A nanobody against a VRR-NUC domain-containing protein

The target was a VRR-NUC domain-containing protein, possibly a single domain of it. Its binding site was a largely hydrophobic surface built from helix, strands and loops.

Target sequence: MTAEMDIQNSIRLELSRHGHYVFRANVGKVKLPNGRIFDTGLPKGFPDLFGFRGTDGKMFFIEVKNEIGKLRQEQKNFQQAMQITPAICGVARSAAEAVRIVEEG

Starting nanobody sequence: QWQLVESGGGLVQAGGSLRLSCTASGFTYRIFLMGWYRQTAGNEREWVAFIIFNGITNYADSVKGRFTISRDNAKNTVYLQMNSLKPEDTAVYYCAAIAFPPRGGPGGAKVYWGQGTPVTVSS

This is the structural model for those sequences.
């Protein structure tokens, strides 16, 4: 079983190699070096990665899961709400799967 | 009580311009995305443009180069500047928002719709 962070990093690299613009979402609170907690402001259920398809600028949002990971309810709610937009939304478990989702969406 | 209030619709001649506004008020949820949609009689509602909380924008191909979405955070208002209007732009224009509870709050993302503002572009 591959750690989800390793899969996420692989997806970012491969999407970038295919000419897409991809960013990590920093969801939730982070601990600053001085011990204080900073809230990033991103909501629960926001996907791990988002970006723009290089060919036309269409937005995409990718939730990353390992082989056994499942969507939480907040992640499902995000995907449902985004259906009113043309943005590409998907769940990827590999770099190849993420490329297919972005390029075929 | 939340509200999305559209304004700025009306009658305009082809080639003209209109500026639509949508003011959000009373939201206890954090608004992630605001967008504009339009609908003609007998057809499905069509996406036009959106702007997300960090200022990133996206447009339907049919309006790229003619329409601009922007935001004034001080007024909690999103605008749609519509230039070079064509008769096929005639529709009822709706504001929509996708909003989330604060981190740590219950529930998930929800979609909110305004009542719509009609736009007629005459030839």
């Amino acid at each position: 079983m591959t750690a989800e962070m390793d899969i996420q990093n692989s997806i970012r690299l491969e999407l970038s190699r295919h000419g897409h613009y991809v960013f990590r979402a920093n969801v939730g609170k982070v601990k600053l070096p001085n011990g204080r907690i900073f809230d990033t402001g991103l909501p629960k259920g926001f996907p791990d990665l988002f970006g723009f398809r290089g060919t036309d600028g269409k937005m995409f949002f990718i939730e990353v899961k390992n082989e056994i990971g499942k969507l939480r309810q907040e992640q499902k709610n995000f995907q449902q709400a985004m259906q009113i937009t043309p943005a590409i939304c998907g769940v990827a478990r590999s770099a190849a799967e993420a490329v297919r989702i972005v390029e075929e969406g | 009580q939340w509200q999305l209030v559209e304004s700025g619709g009306g009658l305009v001649q082809a080639g003209g311009s209109l500026r639509l506004s949508c003011t959000a008020s009373g939201f206890t949820y954090r608004i992630f995305l605001m967008g504009w949609y339009r609908q003609t009689a007998g057809n499905e509602r069509e996406w036009v443009a959106f702007i997300i909380f960090n200022g990133i924008t996206n447009y339907a191909d049919s309006v790229k180069g003619r329409f601009t979405i922007s935001r004034d955070n001080a007024k909690n208002t999103v605008y749609l500047q519509m230039n070079s209007l064509k008769p096929e732009d005639t529709a009822v224009y709706y504001c929509a928002a996708i909003a989330f509870p604060p981190r740590g709050g219950p529930g998930g993302a929800k979609v909110y719709w305004g009542q719509g503002t009609p736009v007629t572009v005459s030839s």

Numbering is sequential along each chain and follows no antibody scheme. The structures were computed, and every effect on binding was a prediction from the modelled interface, with nothing measured.

At the start, binder I98, V111, Y37 and W113 gathered around the target helix carrying A81, M82 and I84, joined by binder L33. Binder F32 and F100 met target F78, while CDR2 lay against target L42, F52 and M59. This design was the first lead.

Trial 1 was G105->S. Introduced into this binder, the swap was predicted to be neutral for binding. Neither glycine nor serine at this CDR3 position kept a steady contact with the target, so the new hydroxyl had no evident partner. The swap was not kept.

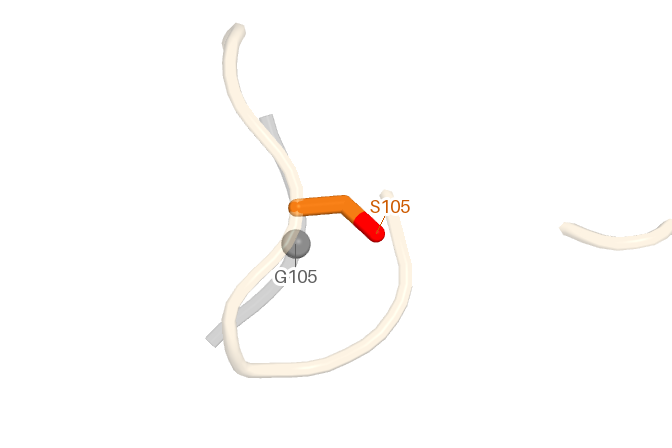
G105->S, with the old binder laid onto the new pose, the old side chain gray and the new one orange; target residues, blue in close-ups, are too distant to appear here. The close-ups each come from a single predicted structure, whose polar contacts are dashed; the text follows the consensus of the predictions, so the two can differ.

Trial 2 paired L33->G with I56->L. Against the current lead, the variant lost on predicted affinity. Binder L33 in CDR1 had rested on target M82, and binder I56 in CDR2 on target F52 and M59. The variant could not be placed reliably, so its contacts were unknown. Glycine removes a hydrophobic side chain whereas leucine only reshapes one, making L33->G the likelier cause, though this trial could not separate them.

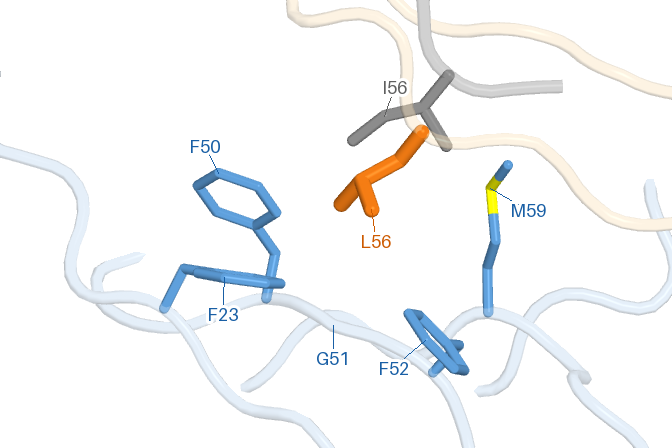
I56->L with target F23, F50, F52 and M59.

Let's talk about trial 3, I98->V. It was predicted to hurt binding badly. Binder I98 in CDR3 had nestled against target A81, M82 and I84, and with valine no dependable pose emerged. Valine is still hydrophobic and branched but is a carbon smaller, which suggested that this spot on the helix needed to be filled closely.

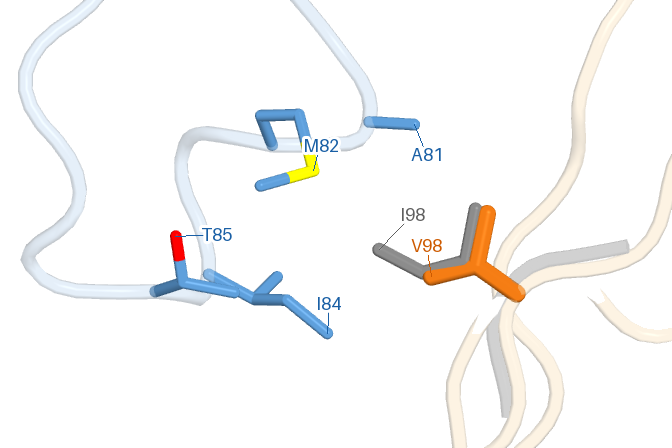
I98->V laid onto the earlier design's pose, with target A81, M82, I84 and T85.

Trial 4 combined F32->I and N54->I. Together they were a predicted improvement for binding. In CDR1, binder I32 kept the contacts with target F46 and F78 but gave up F61. In CDR2, binder N54 had lacked a steady partner, whereas I54 lay against target F50, an aromatic surface suited to a nonpolar neighbour. Binder I52 also gained target M59, binder F100 gained target G45, and the backbone of binder G107 hydrogen-bonded to target N77. Neither swap could be credited alone, and both were carried forward.

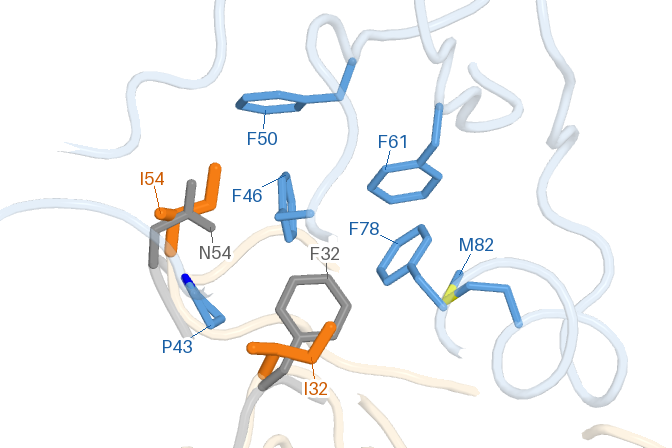
F32->I and N54->I with target F46, F50, F61 and F78.

In trial 5, the variant with I32->F and R103->S lost to the current lead on predicted affinity. Binder F32 recovered target F61. In CDR3, binder R103 had formed a salt bridge with target D39 while sitting near the like-charged target K29; serine made a hydrogen bond to D39 instead. Contacts from binder F53, F100 and G107 to target F46, G45 and N77, respectively, disappeared. Either the bulkier ring or the missing salt bridge might have been responsible.

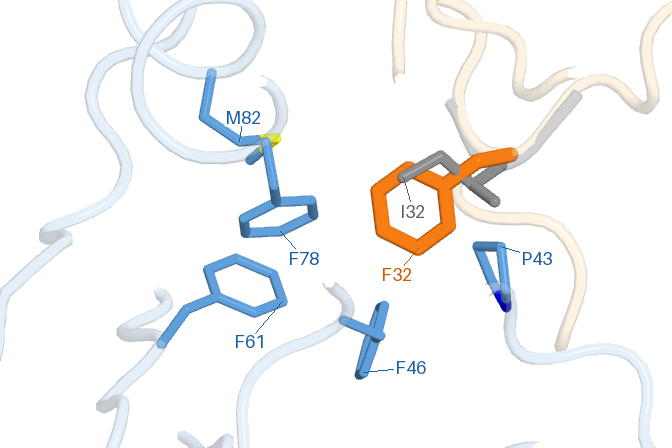
I32->F with target P43, F46, F61, F78 and M82.

Consider trial 6, L33->D with K110->W. The pair was predicted to hurt binding severely. Binder L33 had leaned on target M82, while binder K110 in CDR3 had only grazed target A81. No trustworthy pose was found for the variant. A carboxylate beside methionine would shed water without gaining a charged partner, a plausible cost, although the large tryptophan may also have interfered.

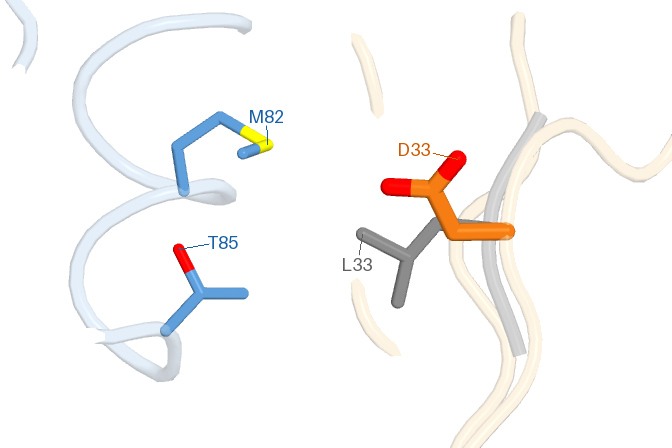
L33->D laid onto the earlier design's pose, with target M82 and T85.

Trial 7 introduced I32->L and K110->D, a setback for predicted binding. Binder L32 touched target F46 and F78 as isoleucine had, and binder D110 brushed target A81 as lysine had. The contacts did not explain the loss, and the change of shape could not be separated from the reversal of charge.

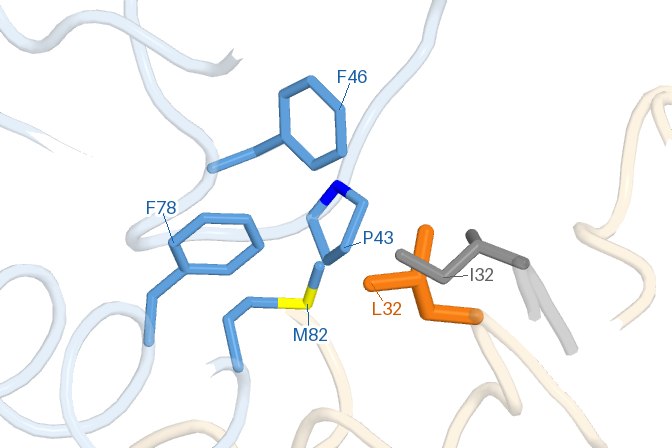
I32->L with target P43, F46, F78 and M82.

Trial 8 was F100->M. Against the current lead, this variant won on predicted affinity. Binder M100 in CDR3 met the same target residues as the ring had, namely P43, G45, F46 and F78, and binder L33 additionally reached target T85. A flexible hydrophobic chain may have fitted between the target's loop and helix more comfortably than a rigid ring. M100 joined I32 and I54 in the current lead.

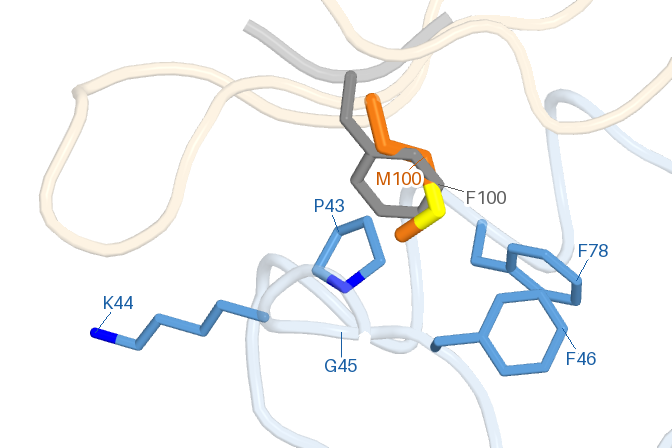
F100->M with target P43, G45, F46 and F78.

Let's talk about trial 9, I98->M with A109->K. These swaps were predicted to hurt binding greatly. Binder I98 had fitted against target A81, M82 and I84, and binder A109, also in CDR3, had lightly touched target N77, F78 and A81. The variant's placement was uncertain. Methionine may have lacked the compact shape needed at the helix, or lysine may have crowded a space that suited alanine.

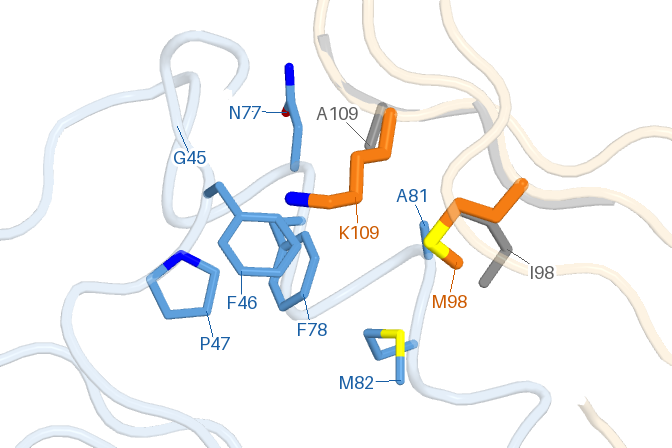
I98->M and A109->K laid onto the earlier design's pose, with target F46, N77, F78, A81 and M82.

Trial 10 was F53->M. Introduced into this binder, it was a predicted setback for binding. Binder F53 in CDR2 had spanned target L42 and F46, but methionine held only L42, and binder R30 lost its contact with target P43. The broad ring seemed useful for bridging this loop. Notice that the same exchange had been favored at binder position 100, so its value depended on the surroundings.

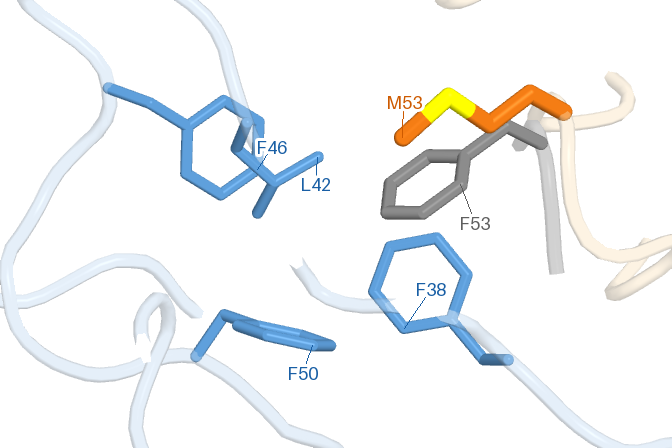
F53->M with target F38, L42, F46 and F50.

In trial 11, the I98->D variant lost heavily to the current lead on predicted affinity. The contacts of binder I98 with target A81, M82 and I84 gave way to a complex too uncertain to interpret. Aspartate is short and charged, probably a poor match for that nonpolar patch. Read alongside the valine result, this suggested a need for enough hydrophobic bulk in a particular shape.

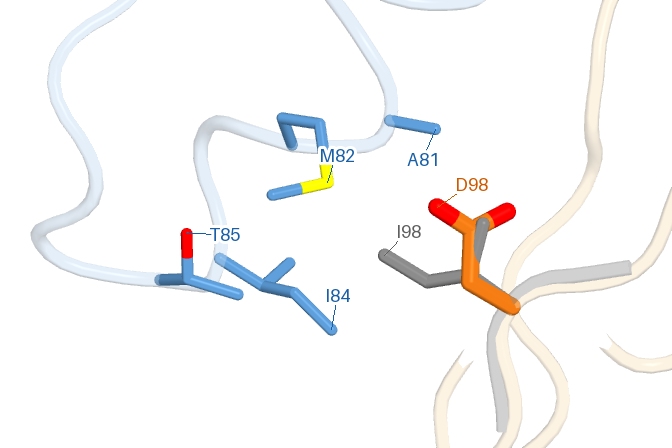
I98->D laid onto the earlier design's pose, with target A81, M82, I84 and T85.

Take trial 12, I54->W with R103->D. The combination was predicted to hurt binding sharply. Binder W54 kept target F50 and added L42. Binder R103, which in the current lead hydrogen-bonded to the backbone of target L42, became an aspartate with no stable partner. Binder R30 shifted its packing from target P43 to G41, and binder L33 lost target T85. The larger ring may have displaced its neighbours, but the charge reversal could equally have mattered.

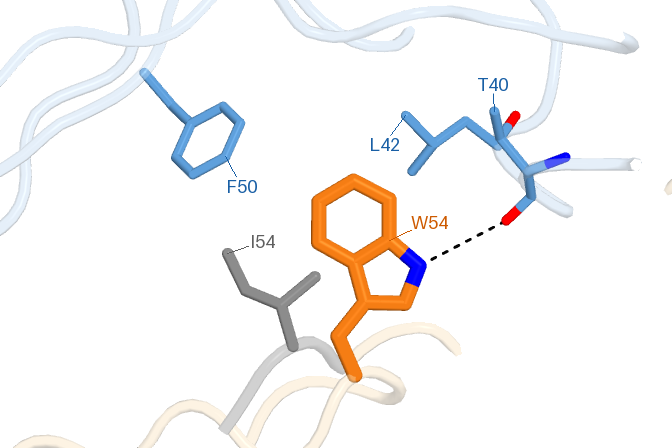
I54->W with target T40, L42 and F50.

Trial 13 introduced V111->R, a large setback for predicted binding. At this CDR3 position, arginine still lay against target A81 and I84, as valine had. Elsewhere, binder L33 lost target T85 and binder I56 lost target F52. A long, charged side chain on this nonpolar part of the helix may have pushed the binder out of its close fit, even with the local contacts preserved.

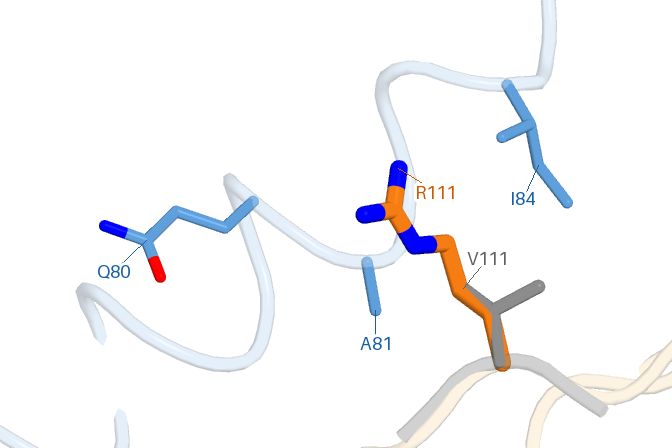
V111->R with target Q80, A81 and I84.

Trial 14 was I56->L alone. Against the current lead, the variant won on predicted affinity. Binder L56 retained target F52 and M59, and binder F50 gained target A87. Moving the side chain's branch point may have let CDR2 settle more closely on the target strands. L56 was carried forward. This also pointed to L33->G as the trouble in trial 2, although the rest of the binder had changed since then.

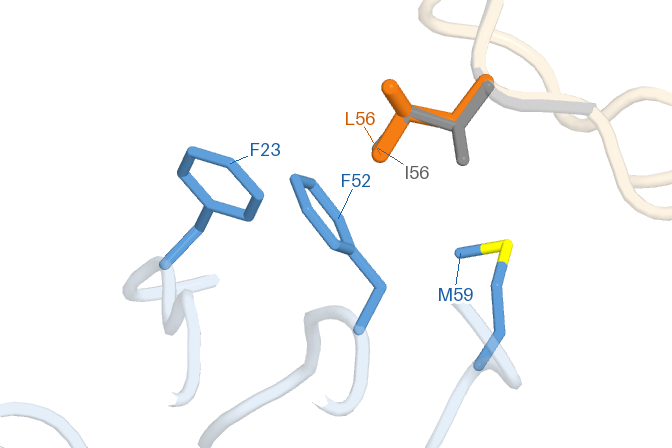
I56->L with target F23, F52 and M59.

Let's talk about trial 15, G104->S. It left predicted binding about the same. Binder G104 in CDR3 had no lasting target contact, and serine only skimmed target K44. As at neighbouring binder position 105, a small polar addition at the edge of the interface seemed to matter little. The current lead kept its glycine.

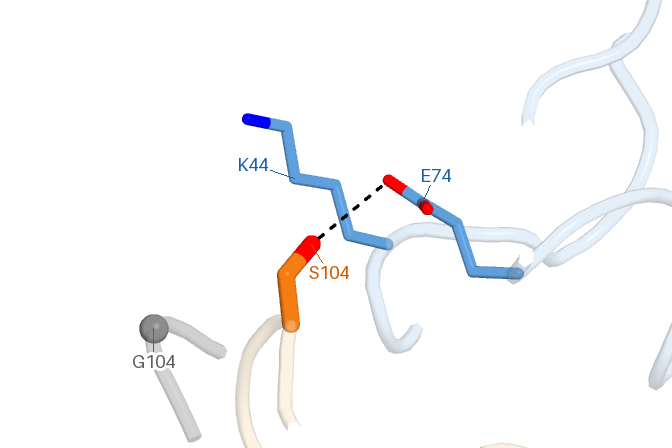
G104->S, with the old binder laid onto the new pose, beside target K44 and E74.

Trial 16 brought in F50->W and R103->I, together a major setback for predicted binding. Binder F50 in CDR2 had touched target M59, T85 and A87, whereas tryptophan kept only M59. Binder R103 had by now only glancing contacts with target G28 and K44, and isoleucine had no steady ones. Binder L56 gained target F50, but binder L33 lost target T85, and target M59 lost both its packing with binder I52 and its backbone hydrogen bond from binder N58. An oversized ring could explain this disruption, though it was not tested alone.

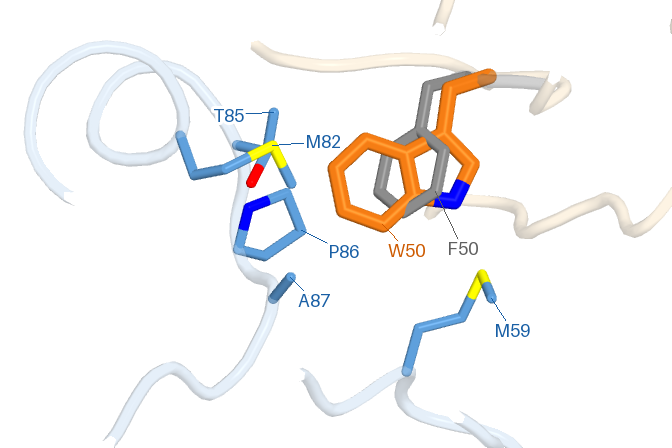
F50->W with target M59, M82, T85, P86 and A87.

In trial 17, the R103->K variant tied with the current lead on predicted affinity. Binder R103 had grazed target G28 and K44, and lysine grazed only K44. Either long, positive side chain seemed acceptable at this loosely engaged position, and arginine stayed. Other replacements here had all come with a second swap, so a need for positive charge remained unproven.

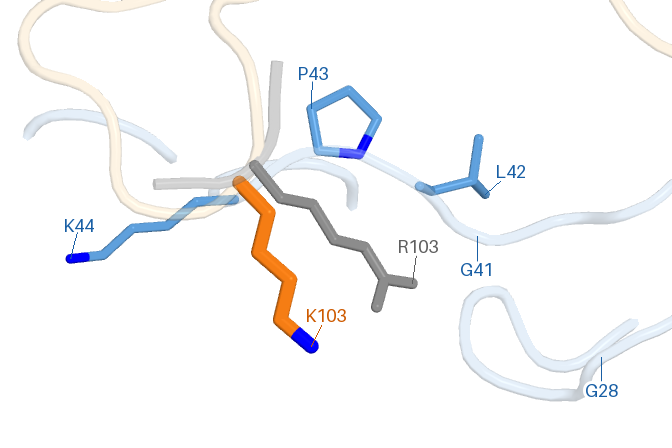
R103->K with target G28, L42, P43 and K44.

Consider trial 18, M100->T. It was predicted to hurt binding badly. Binder M100 had covered target P43, G45, F46 and F78, but threonine reached only P43, and binder L33 lost target T85. Both phenylalanine and methionine had extended to the target's aromatic rings, so the shorter, more polar threonine probably left that hydrophobic space unfilled.

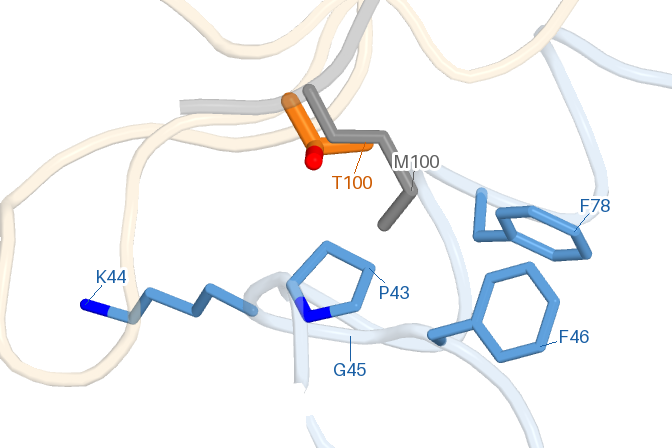
M100->T with target P43, G45, F46 and F78.

Trial 19 combined I54->D and G107->Y. Introduced into this binder, they were a predicted setback for binding. Binder D54 still touched target F50, but now set a charge against its ring. In CDR3, binder G107 had brushed target E74 and N77, while Y107 made a backbone hydrogen bond to N77. Binder F50 lost target A87. Poorer hydrophobic pairing at binder position 54 was a reasonable explanation, although tyrosine could have contributed. Neither swap was kept.

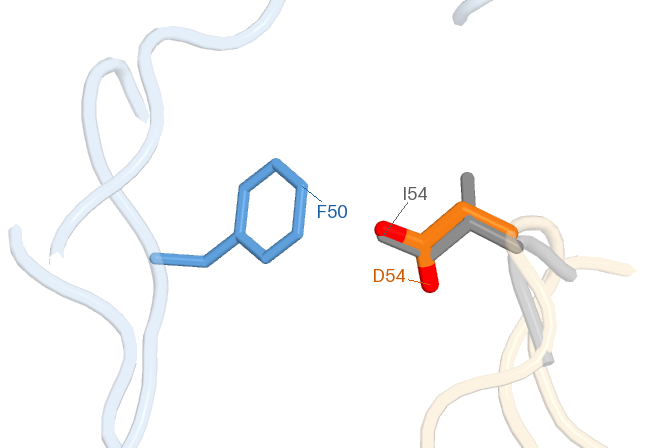
I54->D with target F50.

The best design overall was the lead from trial 14, carrying F32->I, N54->I, I56->L and F100->M. It was predicted to bind far better than the starting nanobody, and its interface was modelled with confidence.

Final sequence: QWQLVESGGGLVQAGGSLRLSCTASGFTYRIILMGWYRQTAGNEREWVAFIIFIGLTNYADSVKGRFTISRDNAKNTVYLQMNSLKPEDTAVYYCAAIAMPPRGGPGGAKVYWGQGTPVTVSS

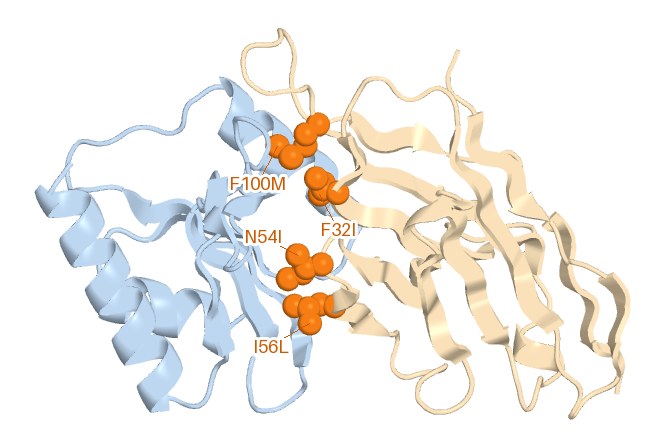
The whole final complex, with the target pale blue, the binder pale orange and the side chains that differ from the start as orange spheres.

The predictions favored a closely fitted hydrophobic surface. At the target helix bearing A81, M82 and I84, that meant binder I98 and V111, with L33 supported less directly by paired swaps. Across target L42, P43, F46 and F78, they favored an aromatic ring at binder position 53 and a long, flexible methionine at 100. On target F52 and M59, they preferred leucine to isoleucine at binder position 56. Binder I32 and I54 were favored as a pair, facing target F46 and F50, respectively. Binder R30, Y37 and N58 supplied hydrogen bonds to the target backbone, and binder W47, I52 and W113 added packing, but none of these was varied.

The predictions argued against shrinking or charging binder I98, shortening M100, replacing the ring of F53 with methionine, or putting arginine at V111. With less certainty, they discouraged aspartate at binder positions 33 and 54 and tryptophan at 50 and 54. Conservative swaps at binder positions 103 to 105 made little difference. What this target favored, as modelled, was a nonpolar side chain of matching length and shape at each hydrophobic patch, with charges left at the rim.